A phenylalanine on a strand, set among aliphatic side chains and bordered by charged loops, marked the site studied on the CENP-V/GFA domain-containing protein from Alphaproteobacteria. All structures and binding effects described here were computed, and none was measured.

Target sequence: MHIDGACQCGKITYDAEVDPQDVAICHCTDCQRLTGTAYRVTVSAQRSRFHITSGEPKLYVKTADNGRRRLQFFCSDCGSPIYTTGEDEDAEQVGIRLGTVNQRQEL

Starting antibody Fv: VH: EVQLVQSGGDLVQPGGSLRLSCAVSGFSISDHYMTWVRQAPGRGLEWVSLITPVGKLYYADSVKGRFTISRDNSKNTLYLQMNSLRVEDTAVYYCARMGMPKVPVGQLDYWGQGTLVTVSS VL: DIQMTQSPSALSASVGDRVTITCQASQDIKDYLNWYQQKPGKAPKLLIYDASRLQTGVPSRFSGGGSGTDFTFTISSLQPEDIATYYCHQTRSYRTTFGQGTKVELK

Here is the predicted structure of the unmutated complex.
């Protein structure tokens, strides 16, 4: 399924190919703080099928309890979270924050 | 406007040391994978070293133990410290940015102008 | 390390000709392959990334294809300004590697 998306201010845009069945929800307190809502929703894409088409996201690094790092990318102008990924082998997939996806109603 | 401005190239003798600099404007180097790539005269491109946004360091086998990649985020500058230099290290050295913050690596979308390092007696 | 082998090492062609360069990886790299153009005395310039995606500002006469181990780069109609050396580049591994280059000259 082809999707595209943007941050609230429009500075950052992207496109991707996703599987609509790969939507994940997280209710942990870190996800609540990072999103400012009761849960985080992401849709997964292979890294070679996810492309920033405009703008440059800002990075926030979160270290999980197991010592693995998650790279959190957001718009530095408007604060919209865009995507997250892991390091090394964990970087084969990116998690796109559903709220920025133009096709979010179909997911 | 994105710019990567390199300096520090010189003529050195075998066994010598040299530090290359890559001053960056137009983006924050702490948000990207930053890379050194070299090109010996008349030859192809060879990856040398990589620093990740979280500060992990990677090296080609040919330079491991002799070269050190580093950065100063407050000056937005990437460095390559080259020790125990050999004649085969003679090359134009490029710094480059990874275009998308994809891990482990991605395409190199902005390059510095290159700086020549010559190692000879 | 993943070895990248380009063919041919050099070619001569006329303005308007279709030029094809191939790149073979020593193991499966999915679509994590990029193509660069380098003119004498200049830094390389990114043309194509993730096997087939055209970098912003690159003319549409340039294209890429393939996946796995076998990749192609095509100039549909050679122009005088396309005289350069072209490199493929795998980014499947952090230990990224380049092909040896293909020099394109005018007849």
């Amino acid at each position: 399924m082809h999707i595209d998306g943007a941050c609230q201010c429009g500075k950052i845009t992207y496109d991707a190919e996703v599987d609509p069945q790969d939507v994940a929800i997280c209710h942990c307190t870190d996800c609540q703080r990072l999103t400012g809502t009761a849960y985080r929703v992401t849709v997964s894409a292979q890294r070679s099928r996810f492309h920033i088409t405009s703008g440059e996201p800002k990075l926030y690094v979160k270290t999980a309890d197991n010592g693995r790092r998650r790279l959190q990318f957001f718009c530095s102008d408007c604060g919209s979270p865009i995507y997250t990924t892991g390091e090394d082998e964990d970087a084969e997939q990116v998690g796109i924050r559903l709220g920025t996806v133009n096709q979010r109603q179909e997911l | 406007e994105v710019q990567l401005v390199q300096s520090g190239g010189d003529l050195v003798q075998p066994g010598g040391s040299l530090r290359l600099s890559c001053a960056v404007s137009g983006f924050s180097i702490s948000d990207h994978y930053m890379t050194w790539v070299r090109q010996a005269p008349g030859r192809g491109l060879e990856w040398v070293s990589l620093i990740t946004p979280v500060g992990k360091l990677y090296y080609a086998d040919s330079v491991k133990g002799r070269f050190t990649i580093s950065r100063d985020n407050s000056k937005n500058t990437l460095y390559l410290q080259m020790n125990s230099l050999r004649v085969e290290d003679t090359a134009v050295y490029y710094c480059a940015r990874m275009g998308m913050p994809k891990v482990p690596v991605g395409q190199l979308d902005y390059w510095g102008q290159g700086t020549l390092v010559t190692v000879s007696s | 390390d993943i070895q990248m082998t380009q063919s041919p090492s050099a070619l001569s062609a006329s303005v308007g000709d279709r030029v094809t360069i191939t790149c073979q990886a020593s193991q499966d790299i999915k679509d994590y392959l990029n193509w660069y153009q380098q003119k004498p005395g200049k830094a390389p310039k990114l043309l194509i990334y993730d096997a087939s995606r055209l970098q912003t500002g690159v003319p549409s006469r340039f294209s890429g294809g393939g996946s796995g181990t076998d990749f192609t780069f095509t100039i549909s109609s050679l122009q005088p300004e396309d005289i350069a050396t072209y490199y493929c580049h795998q980014t499947r591994s952090y230990r990224t590697t380049f092909g040896q280059g293909t020099k394109v000259e005018l007849k």

Binder residues are labelled heavy or light and numbered sequentially along each chain; unlabelled residues belong to the target. Each variant was built on the baseline, the best design up to that point.

## Variant 1

Asparagine was put in place of both heavy Asp31 and heavy Pro101, leucine in place of heavy Met100, and lysine in place of light Arg92. The aspartate had paired with Lys58 and the arginine with Glu92; the proline had touched Phe73, and the methionine Ile52 and Tyr83. Predicted affinity increased over the start, making this the baseline.

Heavy Leu100 took over Phe73, while heavy Asn101 and heavy Asn31 gained hydrogen bonds to the backbones of Ile52 and Pro57, respectively. Together these may have outweighed the lost salt bridges.

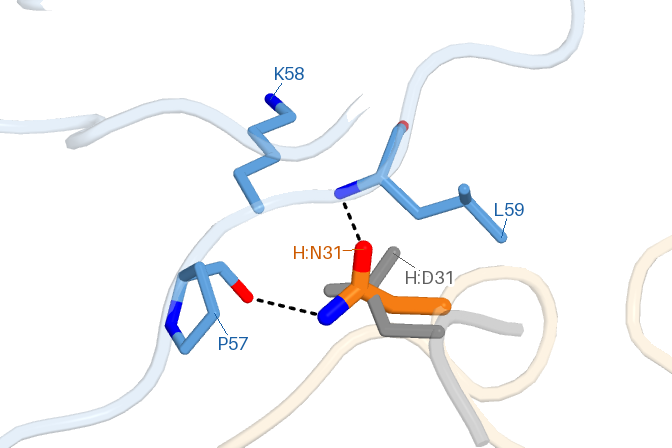
Asparagine in place of heavy Asp31 near Pro57, Lys58 and Leu59, with the old side chain gray, the new orange and the target blue. In every panel, a dashed line is a polar contact in that particular model; the text follows the consensus of the predictions, so the two can differ.

## Variant 2

Leucine stood in place of heavy Pro53, which had rested on Leu59, and threonine in place of light Arg53, which had engaged Asp15 and His51. According to the prediction, this variant bound far worse than the baseline. No reliable pose emerged, so the lost Asp15 salt bridge was only a possible cause.

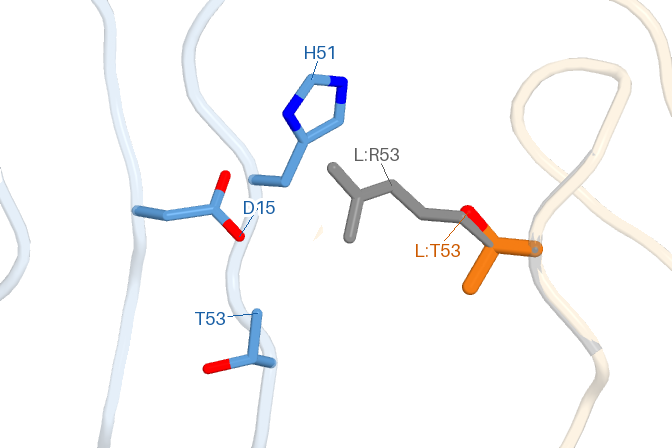
Threonine in place of light Arg53, laid onto the earlier pose near Asp15, His51 and Thr53.

## Variant 3

This variant had threonine in place of both heavy Asn31 and light Arg53, tryptophan in place of heavy Leu100, and glycine in place of heavy Pro104. Their respective partners had included Leu59, Asp15, Phe73 and Arg47. The computed result was much poorer binding. The complex could not be modelled with confidence, leaving the cause unresolved.

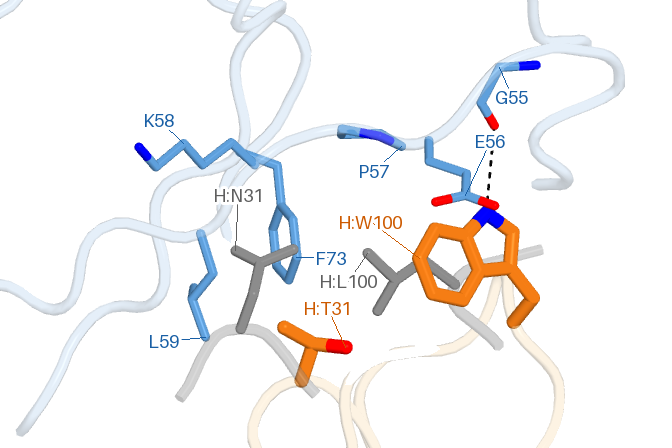
Tryptophan in place of heavy Leu100 and threonine in place of heavy Asn31, near Gly55 through Leu59 and Phe73.

## Variant 4

Arginine was put in place of heavy His32, which had only grazed Glu56. Modelled affinity rose, and the edit joined the baseline. The longer, positive side chain formed a salt bridge with Glu56, and heavy Leu100 gained a backbone hydrogen bond to the same residue. This apparently outweighed the loss of the heavy Asn31 hydrogen bonds.

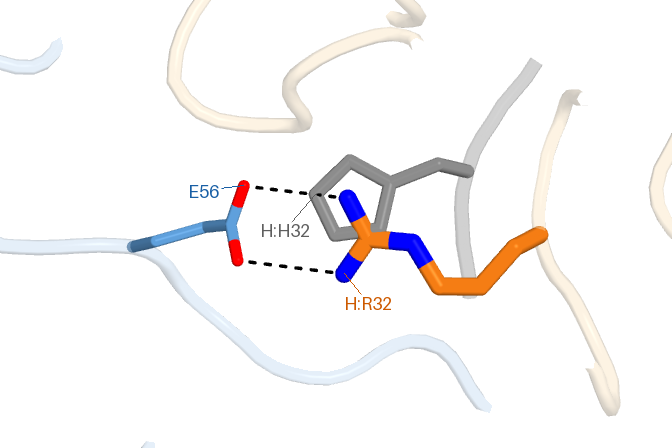
Arginine in place of heavy His32, beside Glu56.

## Variant 5

The edits were glutamine in place of heavy Pro53, isoleucine in place of heavy Leu100, leucine in place of light Asp50 and glycine in place of light Ser93. The proline had contacted Leu59, and the original leucine Glu56 and Phe73; the light residues had brushed His51 and Glu89, respectively. The variant was predicted to bind far worse than the baseline. It yielded no trustworthy structure from which to assign a cause.

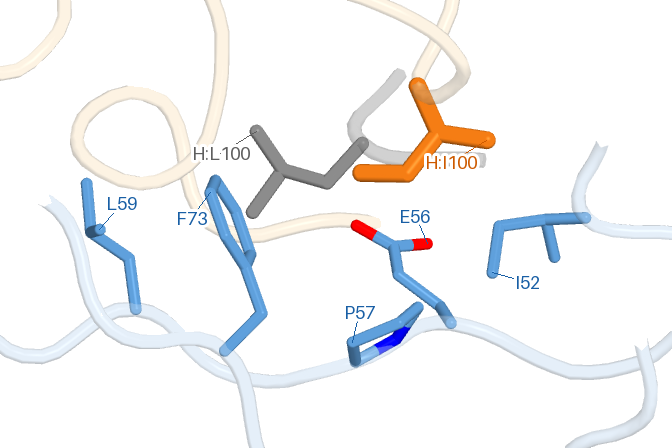
Isoleucine in place of heavy Leu100, near Glu56, Leu59 and Phe73.

## Variant 6

Arginine stood in place of heavy Lys102, which had lightly touched His51 and Tyr83, and tryptophan in place of light Tyr32, which had skimmed Arg47 and Ser48. The net prediction was improved binding, and both edits were kept.

The arginine lay against His51 and the tryptophan against Arg47 and Ser48, while heavy Val103 reached Phe73 and Thr85. Larger, flat groups probably filled loosely packed space, though neither edit was tested alone.

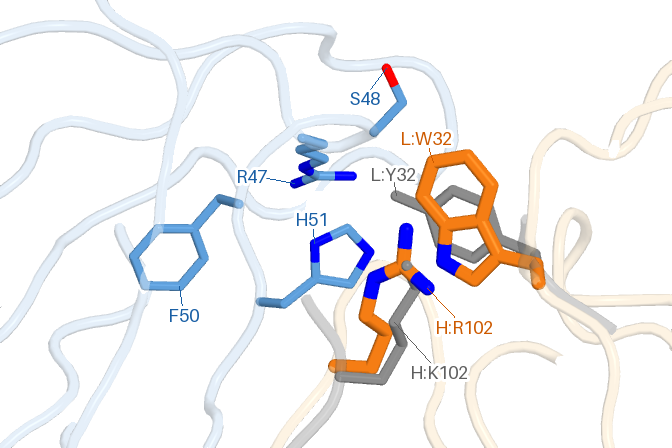
Arginine in place of heavy Lys102 and tryptophan in place of light Tyr32, near Arg47, Ser48 and His51.

## Variant 7

Aspartate returned in place of heavy Asn31, which had grazed Leu59, and tyrosine in place of light Trp32, which had covered Arg47 and Ser48. With them came phenylalanine in place of heavy Leu100, a partner of Glu56, Leu59 and Phe73, and threonine in place of heavy Asp109, a like charge near Glu56. Expected affinity fell below the baseline. The smaller tyrosine lost Arg47, a plausible cost, and removing the charge repulsion did not rescue the combination.

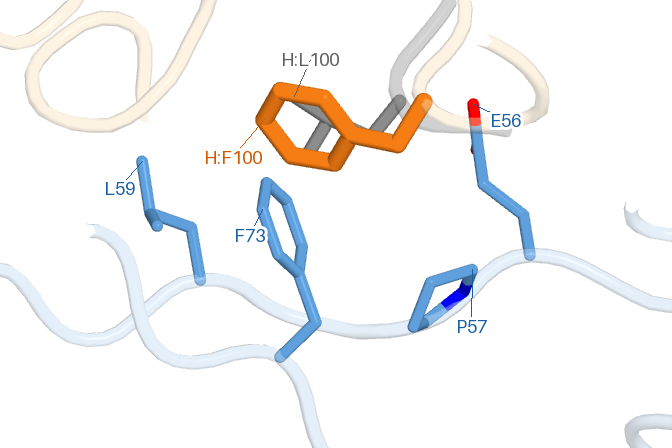
Phenylalanine in place of heavy Leu100, near Glu56, Pro57, Leu59 and Phe73.

## Variant 8

Proline was put in place of heavy Val105, which had no lasting target contact. By the prediction, this variant bound better, and it became the baseline. The proline also stayed off the target, but heavy Val103 gained Leu71 and heavy Val54 gained Glu87. Its ring may have held the third heavy loop in a favorable shape.

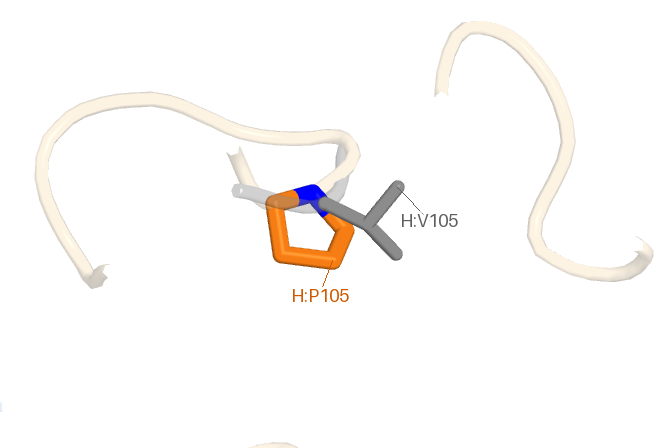
Proline in place of heavy Val105.

## Variant 9

Leucine stood in place of heavy Arg97, which had paired with Glu56, and lysine in place of heavy Leu100, which had lain against Glu56, Leu59 and Phe73. The calculation gave much poorer binding and no dependable pose. Removing a salt bridge and bringing charge to a hydrophobic patch could each have contributed.

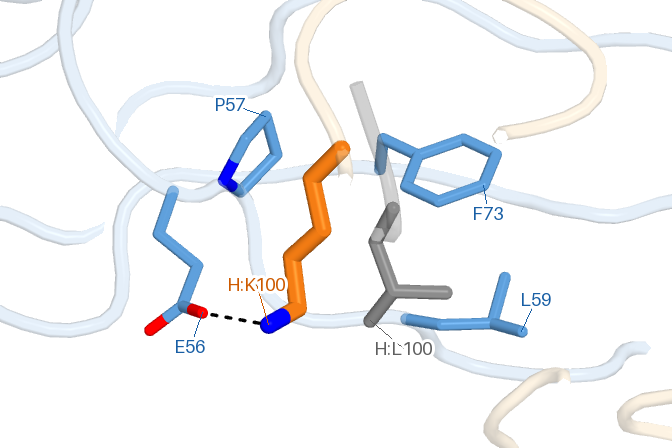
Lysine in place of heavy Leu100, near Glu56, Leu59 and Phe73.

## Variant 10

Leucine in place of light Asp50, which now rested against His51, was tried alone. Predicted affinity dropped sharply from the baseline. The leucine made no stable contact, and the third heavy loop lost packing against Leu59, Leu71 and Glu89. A small polar group beside the histidine may have helped to seat the wider interface.

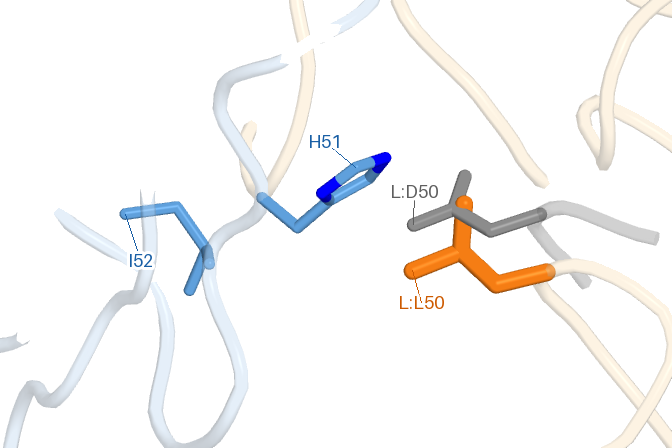
Leucine in place of light Asp50, near His51 and Ile52.

## Variant 11

Glycine was put in place of light Ser93, which had brushed Glu89, and glutamine in place of light Tyr94, which had hydrogen-bonded to the Glu87 backbone and lain against Glu89. In the model, the variant bound worse than the baseline. Neither new residue held the target, suggesting a weakened grip on this acidic loop.

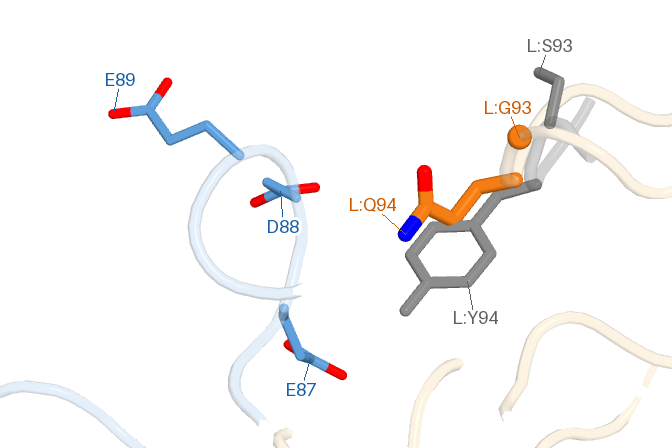
Glutamine in place of light Tyr94 and glycine in place of light Ser93, near Glu87, Asp88 and Glu89.

## Variant 12

This variant carried aspartate in place of heavy Tyr33, isoleucine in place of heavy Val54 and phenylalanine in place of heavy Leu100. The tyrosine had grazed Leu71, the valine had met Val61, Arg69 and Glu87, and the leucine Glu56, Leu59 and Phe73. The computed outcome was far poorer binding.

The phenylalanine lost Glu56 and Leu59, the isoleucine lost Glu87, and heavy Val103 left Leu71 and Phe73. The edits together appeared to disturb the hydrophobic center.

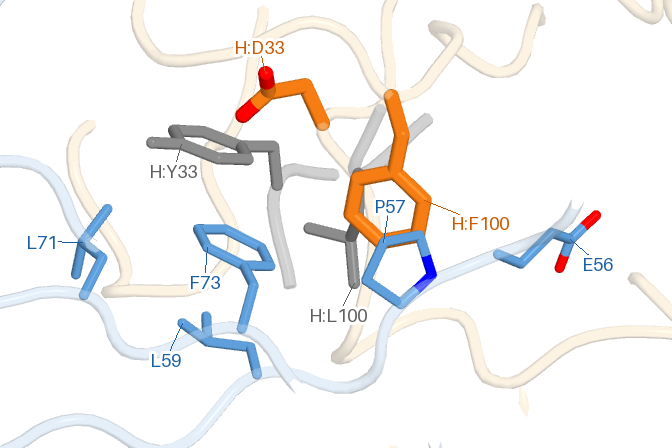
Phenylalanine in place of heavy Leu100 and aspartate in place of heavy Tyr33, near Leu59, Leu71 and Phe73.

## Variant 13

Valine stood in place of light Thr96, which had no persistent target contact. Predicted affinity was about maintained, and the baseline stayed unchanged. The similarly sized valine also made no contact, consistent with a tolerant position.

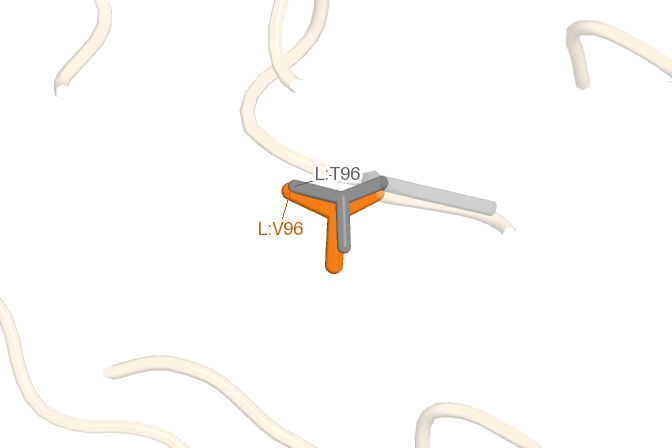
Valine in place of light Thr96.

## Variant 14

Phenylalanine in place of heavy Leu100 was combined with arginine in place of light Tyr94. The leucine had touched Glu56, Leu59 and Phe73, and the tyrosine Glu87 and Glu89. The variant was expected to bind far worse than the baseline.

The phenylalanine kept the leucine's partners, while the arginine held Glu89 but lost the Glu87 hydrogen bond and formed no salt bridge. These modest changes did not fully explain so large a decline.

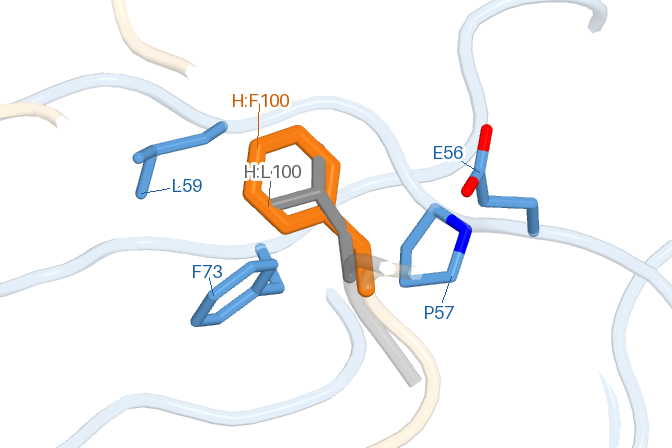
Phenylalanine in place of heavy Leu100, beside Glu56, Pro57, Leu59 and Phe73.

## Variant 15

Leucine was put in place of both heavy Arg32 and light Tyr94, and histidine in place of light Arg53. These had bonded to Glu56, the Glu87 backbone and Asp15, respectively. Overall, modelled binding was much poorer. All of those polar links disappeared, which probably accounted for the loss.

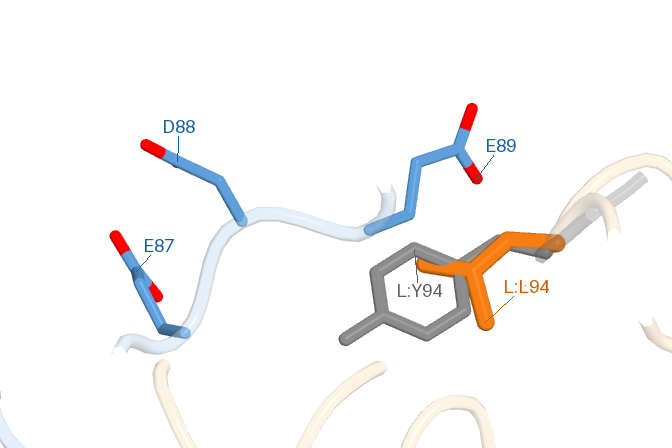
Leucine in place of light Tyr94, near Glu87, Asp88 and Glu89.

## Variant 16

The edits were serine in place of heavy Phe27, isoleucine in place of heavy Leu108 and valine in place of light Thr96, all at positions without sustained target contact. Computed affinity increased, and all were carried into the baseline. The contacts offered no explanation. Because the valine alone had been neutral, the heavy edits or the combination were probably responsible.

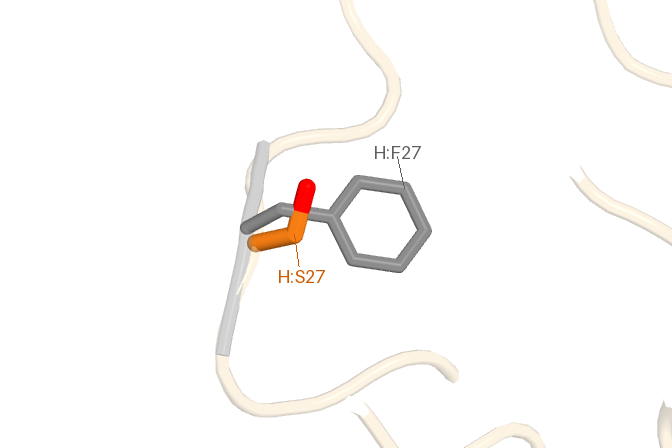
Serine in place of heavy Phe27.

## Variant 17

Leucine stood in place of light Trp32, which had covered Arg47 and Ser48, and asparagine in place of light Arg53, which had paired with Asp15. According to the prediction, the variant bound far worse than the baseline. Neither replacement held the target, presumably for lack of reach.

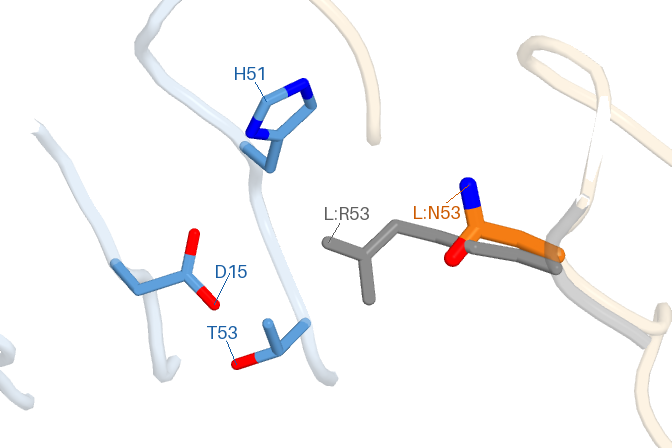
Asparagine in place of light Arg53, near Asp15, His51 and Thr53.

## The resulting design

Variant 16, which inherited the edits of variants 1, 4, 6 and 8, was best overall. It had a confidently modelled interface and was predicted to bind far better than the start.

Final sequence: VH: EVQLVQSGGDLVQPGGSLRLSCAVSGSSISNRYMTWVRQAPGRGLEWVSLITPVGKLYYADSVKGRFTISRDNSKNTLYLQMNSLRVEDTAVYYCARMGLNRVPPGQIDYWGQGTLVTVSS VL: DIQMTQSPSALSASVGDRVTITCQASQDIKDWLNWYQQKPGKAPKLLIYDASRLQTGVPSRFSGGGSGTDFTFTISSLQPEDIATYYCHQTKSYRVTFGQGTKVELK

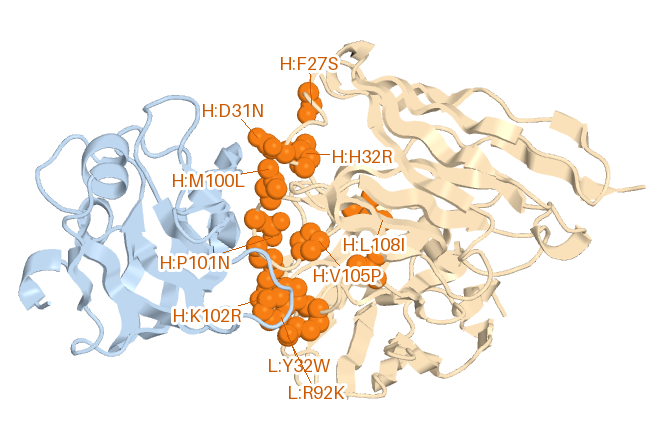
The final complex, with the target pale blue, the binder pale orange and side chains differing from the start as orange spheres.

At the center, the predictions favored aliphatic side chains: heavy Leu100 on Leu59 and Phe73, heavy Val103 on Leu71 and Phe73, and heavy Val54 on Val61, with heavy Pro105 perhaps shaping the third heavy loop. Around them they favored arginines facing acids, heavy Arg32 and heavy Arg97 at Glu56 and light Arg53 at Asp15. The preferred rim had light Trp32 over Arg47 and Ser48, light Asp50 beside His51, and light Tyr94 hydrogen-bonded to the acidic loop.

The clearest edit to avoid was leucine in place of light Asp50. The predictions also disfavored every variant that replaced heavy Pro53, heavy Leu100, light Trp32, light Arg53 or light Tyr94, although those edits always came with others.